# Side-chain swaps in a nanobody against a Cellulophaga PepSY-like protein

The target, a putative beta-lactamase-inhibitor-like PepSY-like domain-containing protein from Cellulophaga: MLYAAIESKQDLPGKKILESFEIKFPEALYATWTLKNNTIWEASFLWEKKEHTALFSSGGQWIETHSYLPLGTVPMVVQKKFNKDYPRNQVKHIFILRKPEGVFYEFLIRLGNKQYKVRYNSNGEMKEQLFV

The starting nanobody, numbered sequentially along the chain: EVQLQESGGGLVQAGGSLRLSCAASGRTSSILSMGWFRQAPGKEREFVAEITLRQARTYYADSVKGRFTISRDNAKNTVYLQMNSLKPEDTAVYYCAADSGIVGLEEYWGQGTQVTVSS

Here is the predicted structure of the unmutated complex.
């Protein structure tokens, strides 16, 4: 059990970021922080009984929030467009992505040995397709 | 970080069965899916099977459908690959893999376990 206690020694972001986090996600539980790409802080936490991941800039600005989204809970317009674009896919996960400019839905799919992330806005318009 | 440890490999006669296990440790709450890949000598690593941990969706390569079954133990962060009706062509090093994180997905890999199917 010694190693469980050591995990609490990870770096934490500065006060600006912690204050922005508390304002954005009041009463969040079990937050853990990771510095990504030397400039972006990632929080993983429980909020409103669901797991979330949020990104913050070094200056404390909220960048985006990702949450796992169970199948069958995306808007129908998005689901129909996705099914048309990828009729024979293996959907691994769906995420809801919240950004200042709006809400997006992201499908992680497997096609053979490769996997892709495909992002749609709330109107069913594809905005991004990436190998991952 | 996530660490993966495989077990259950070995030597088996054609037609036989083996069960592989992969135990995840570390930051396991962020794991989204776990699965198996294999690599035979002189070949590229290929997908075998995968299970999503939240909804338990399973995916299989065509070469193993009907013979292999992936499953999970929700309480132990462990997945299993039951391999039945084994063929010499299944001989390979089997690697456990995990996708972790919601933002910026990261892949983690085990060190591999040898499966050898003799004729």

The site lay mostly on the target's β-strands. It offered basic residues (Lys36, Lys92, Arg110), the acidic Glu51, and rings and aliphatic side chains (His66, Tyr68, His93, Phe95, Leu108). All structures and binding outcomes here were computed, and none was measured. Each mutant was built on and compared with the baseline, the best design up to that point.

## E50R, R57T and D99V

This mutant looked like a far worse binder than the baseline in the prediction. Binder Glu50 had formed salt bridges with target Lys92 and Arg110, Asp99 had paired with the same lysine, and Arg57 had rested on target Leu71. No reliable pose emerged. Removing two acids and adding an arginine beside a basic patch was a plausible cause, though the swaps could not be separated.

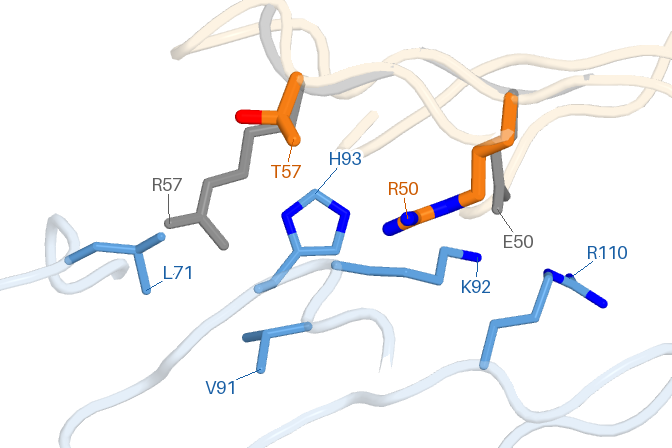
E50R and R57T laid onto the earlier pose near target Leu71, Lys92 and Arg110, with old side chains gray, new ones orange and target residues blue. Here and below, any dashes link polar atoms that lie close in one sampled model; the description keeps to bonds found in a majority of the models.

## Y59I

Engineered into the baseline, Y59I greatly tightened predicted binding. In the binder's CDR2, Tyr59 had packed against target Gln90 and hydrogen-bonded to the Val91 backbone. Isoleucine gave up that bond, kept Gln90 and added contact with Arg110. A compact, branched side chain apparently fitted the aliphatic stems of these polar residues better. This mutant became the baseline.

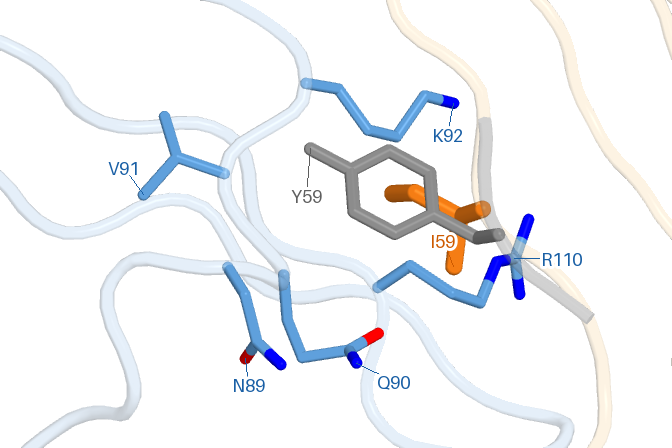
Y59I beside target Gln90, Val91 and Arg110.

## S33R

Per the model, S33R severely impaired recognition of the target. The binder's CDR1 Ser33 had hydrogen-bonded to target Lys92, and with arginine there the complex could not be placed with confidence. A long cation probably crowded and repelled the lysine.

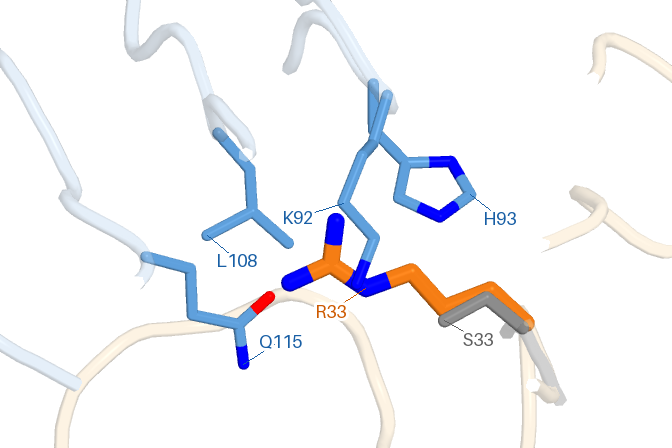
S33R laid onto the earlier pose near target Lys92 and His93.

## L32V

The binder bearing L32V was predicted to stick about as well as the baseline. Its CDR1 Leu32 had lain against target Tyr68, His93 and Phe95, whereas the shorter valine only grazed the first two. Binder Val103 gained a backbone hydrogen bond to target Lys117. The leucine's packing seemed dispensable or compensated, and the swap was not kept.

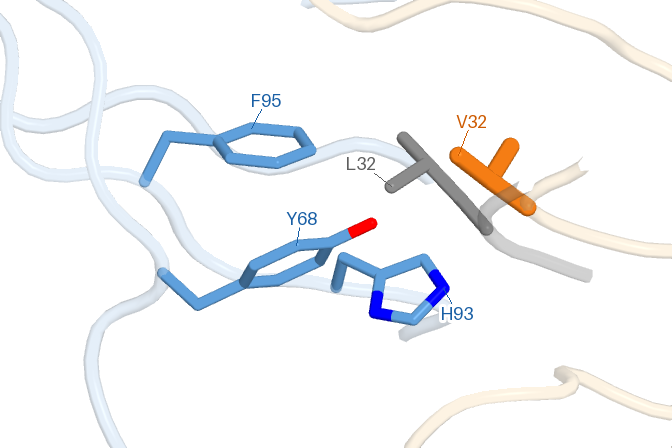
L32V beside target Tyr68, His93 and Phe95.

## D99N

The D99N mutant looked like a much weaker binder in the model. In the binder's CDR3, Asp99 had made a salt bridge to target Lys92 and a hydrogen bond to Gln115. Asparagine has nearly the same shape and can still hydrogen-bond, yet it yielded no dependable pose, which pointed to the charge as the important feature.

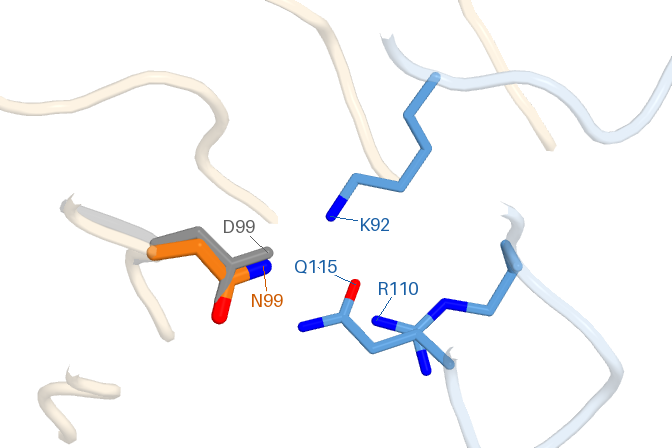
D99N laid onto the earlier pose near target Lys92, Arg110 and Gln115.

## S33G, I59Y and I102P

Introduced together, these swaps sharply loosened predicted binding. They removed the binder hydroxyl that met target Lys92, reversed the favorable swap at 59, and replaced Ile102, which had packed on target His66 and Phe95 and made a backbone hydrogen bond to Lys117. Proline could also have distorted CDR3. With no trustworthy pose, the loss could not be apportioned.

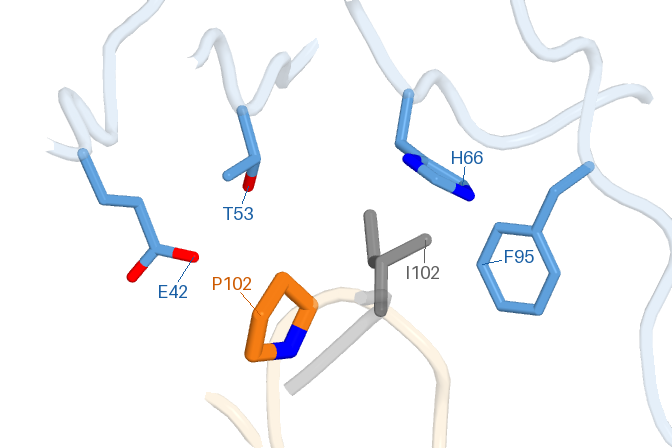
I102P near target Thr53, His66 and Phe95.

## G26V, S33K and R54N

Per the model, this combination badly impaired recognition. Binder Gly26 had only brushed target Glu7, but Arg54 had formed a salt bridge with Glu51 and both packed against and hydrogen-bonded to Tyr68. The pose became uncertain. Losing that ion pair may have mattered, as may placing another cation at 33, next to target Lys92.

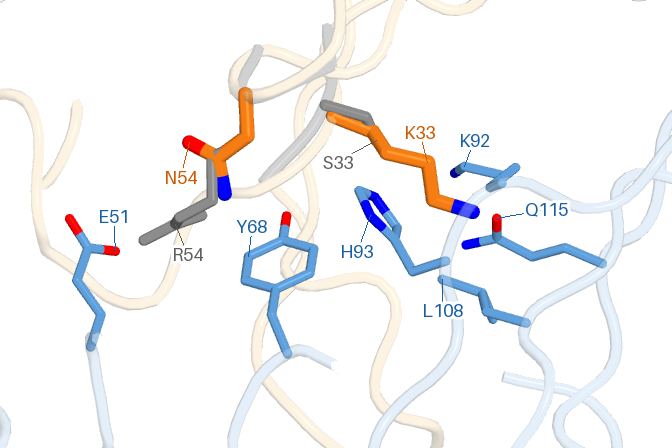
R54N and S33K laid onto the earlier pose near target Glu51, Tyr68 and Lys92.

## R27N and L105K

The binder bearing these swaps was expected to stick less well than the baseline. Its Arg27 had hydrogen-bonded to target Thr34, while asparagine found no lasting partner. In CDR3, Leu105 had touched target Leu108 and Val132, and lysine kept only Val132. A charge probably suited that hydrophobic spot poorly, although either swap could have contributed.

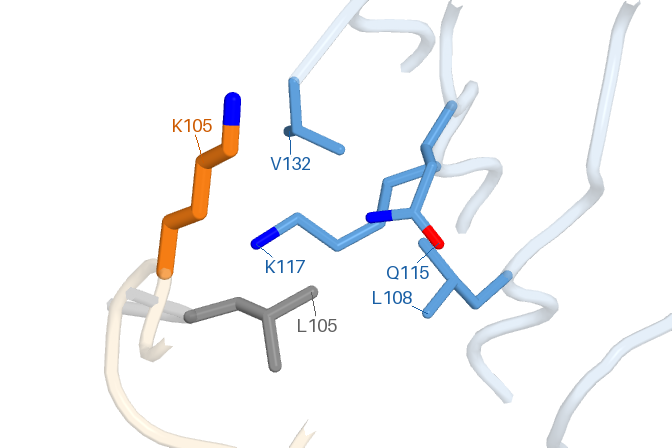
L105K among target Leu108, Lys117 and Val132.

## I59Q and I102H

This mutant looked like a worse binder in the prediction. Binder Gln59 still packed on target Gln90 and hydrogen-bonded to its backbone, but lost Arg110. His102 merely skimmed target Thr53 and His66, giving up the isoleucine's Phe95 contact and backbone bond to Lys117. The added polar contacts, including one from binder Glu107 to target Gln115, apparently did not repay the lost packing.

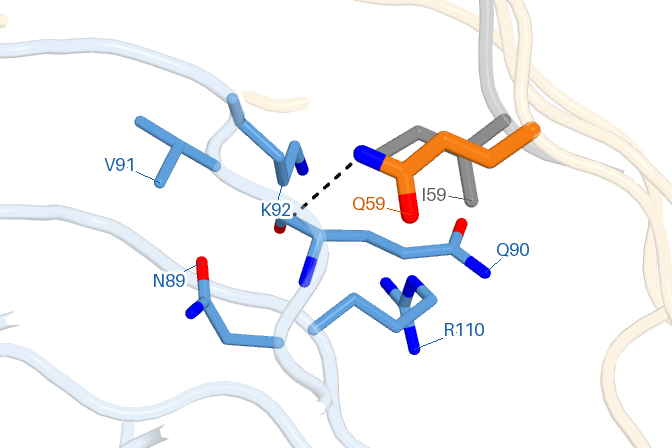
I59Q beside target Gln90 and Arg110.

## T28S and T52N

Built into the baseline, this pair greatly weakened predicted binding. Binder residue 28 had no stable target contact either way. In CDR2, Thr52 had packed against target Lys92 and His93, whereas asparagine bonded to the Lys92 backbone, and the pose moved. Binder Glu106 picked up target Lys92, Arg110 and Gln115, but Ser33, Arg57 and Asp99 lost their hydrogen bonds to target Lys92, Val91 and Gln115, respectively. Its location made T52N the likelier cause.

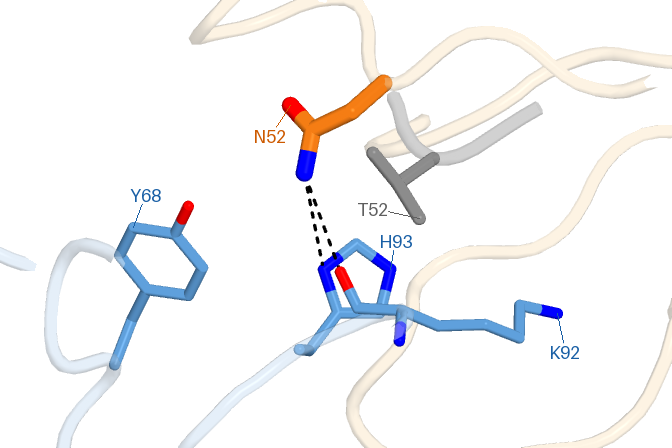
T52N beside target Tyr68, Lys92 and His93.

## D99S

Per the model, D99S was very damaging to recognition. Serine left the binder without a convincing pose, as asparagine had. A short, neutral hydroxyl presumably could not replace the carboxylate that had engaged target Lys92 and Gln115.

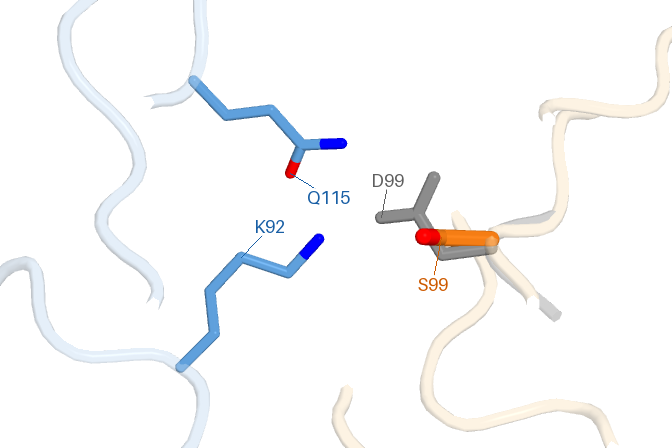
D99S laid onto the earlier pose near target Lys92 and Gln115.

## R27G

The binder bearing R27G stuck about as well as the baseline in the model. Its CDR1 lost the hydrogen bond to target Thr34, while its Val103 gained a backbone bond to target Lys117. The arginine thus seemed to contribute little, which cast suspicion on L105K in the earlier pair. The baseline stayed unchanged.

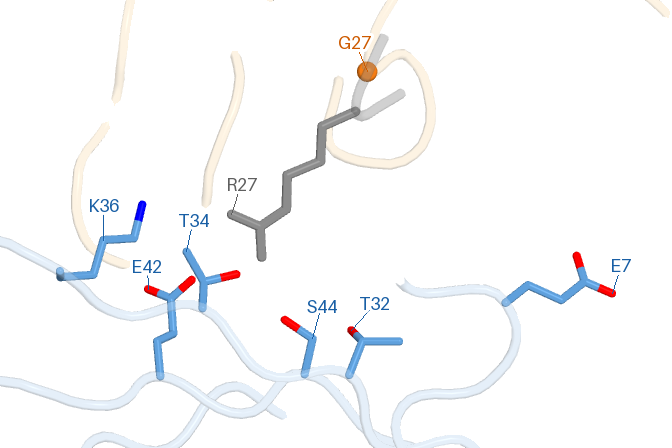
R27G near target Thr34, Lys36 and Glu42.

## S33D and D99E

This mutant looked like a better binder than the baseline in the prediction. Where binder Ser33 had offered target Lys92 a hydrogen bond, aspartate packed against it, formed a salt bridge and also hydrogen-bonded to His93. Glu99 preserved the links to target Lys92 and Gln115. Binder Val103 and Leu105 gained contacts with target Thr53 and Lys117, while Arg45 lost a backbone bond to target Asn113. Another acid around Lys92 was an attractive explanation, though neither swap was tested alone. Both were carried forward.

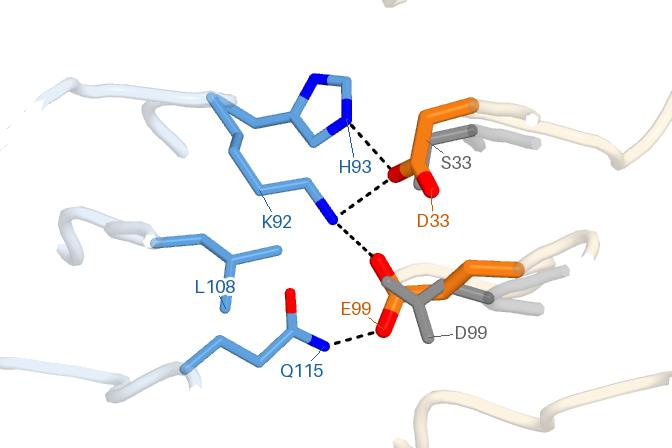
D99E and S33D around target Lys92, His93 and Gln115.

## E50F and T52I

Engineered into the new baseline, these swaps drastically loosened predicted binding, and no credible pose remained. Phenylalanine at binder position 50 could not form the salt bridges to target Lys92 and Arg110, and isoleucine added bulk where Thr52 had fitted against Lys92 and His93. Hydrophobic replacements seemed ill suited to this charged part of the site.

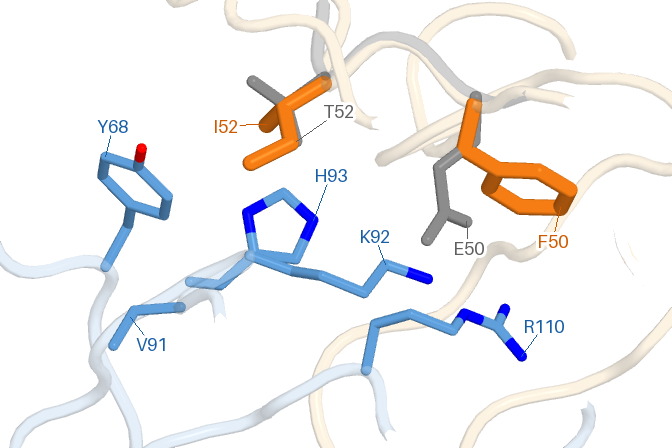
T52I and E50F laid onto the earlier pose near target Lys92, His93 and Arg110.

## S29I, I102M and G104T

Per the model, this trio enhanced recognition. Binder Met102 retained the isoleucine's contacts with target His66, Phe95 and Lys117, and spread onto Glu51, His52, Ser67 and Tyr68, perhaps because an unbranched, flexible chain could follow the sheet. Thr104 added a hydrogen bond to target Glu42 where glycine had made none. Residue 29 still had no consistent contact.

Nearby, binder Leu53 settled on target Tyr68 and His93, and Asp33 also packed on His93. Binder Leu32 left target His93 and Phe95, and Gln55 lost a bond to target Tyr68. No single swap could be credited, and all three entered the baseline.

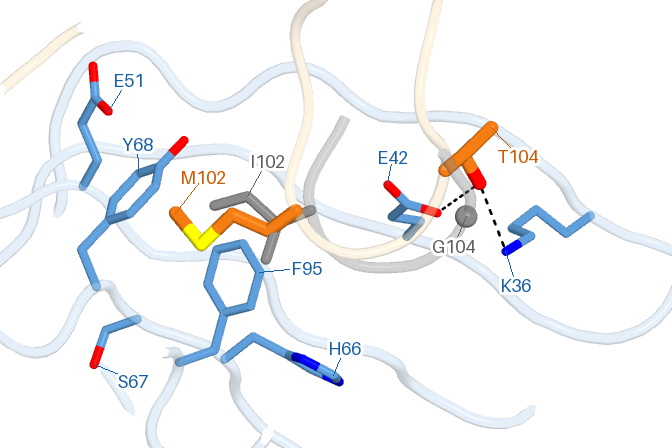
I102M and G104T near target Glu42, His66, Tyr68 and Phe95.

## D33G and I59Y

The binder bearing these swaps was predicted to stick far less well than the baseline. Gly33 abandoned the aspartate's contacts with target Lys92 and His93. Tyr59 regained its bond to the target's Val91 backbone but lost Arg110. The pose shifted, returning binder Leu32 to target His93 and Phe95, pulling Leu53 off Tyr68 and His93, and breaking binder Tyr60's backbone bond to target Gln90. Both swaps probably contributed.

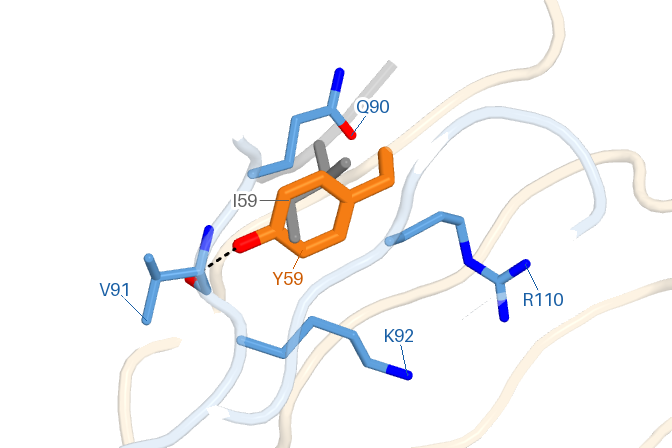
I59Y beside target Gln90, Val91, Lys92 and Arg110.

## What this target wants from a binder

The best design carried S29I, S33D, Y59I, D99E, I102M and G104T. It was predicted to bind far better than the starting nanobody, with a confidently modelled interface.

Its sequence: EVQLQESGGGLVQAGGSLRLSCAASGRTISILDMGWFRQAPGKEREFVAEITLRQARTIYADSVKGRFTISRDNAKNTVYLQMNSLKPEDTAVYYCAAESGMVTLEEYWGQGTQVTVSS

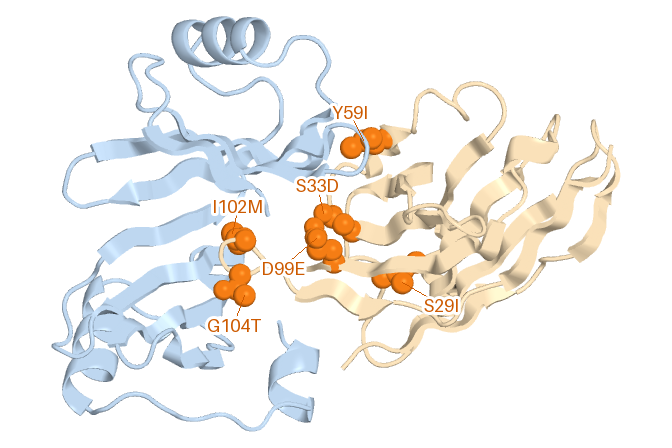
The final complex, with the target pale blue, the binder pale orange and the changed side chains as orange spheres.

Above all, the predictions favored acids around target Lys92, supplied by binder positions 33, 50 and 99, with Glu50 also reaching target Arg110. The evidence was cleanest at 99, where neutral swaps alone sufficed to lose the pose. They also favored isoleucine over tyrosine at binder position 59, against target Gln90 and Arg110.

With less certainty, since these swaps came in groups, they favored a flexible hydrophobe at binder position 102 over target His66, Tyr68 and Phe95, threonine at 104 facing target Glu42, and keeping binder Thr52, Arg54 and Leu105. Binder positions 27 and 32 tolerated smaller residues.

The predictions argued against a cation at 33, removing the acids near target Lys92, and trading close packing for an extra hydrogen bond.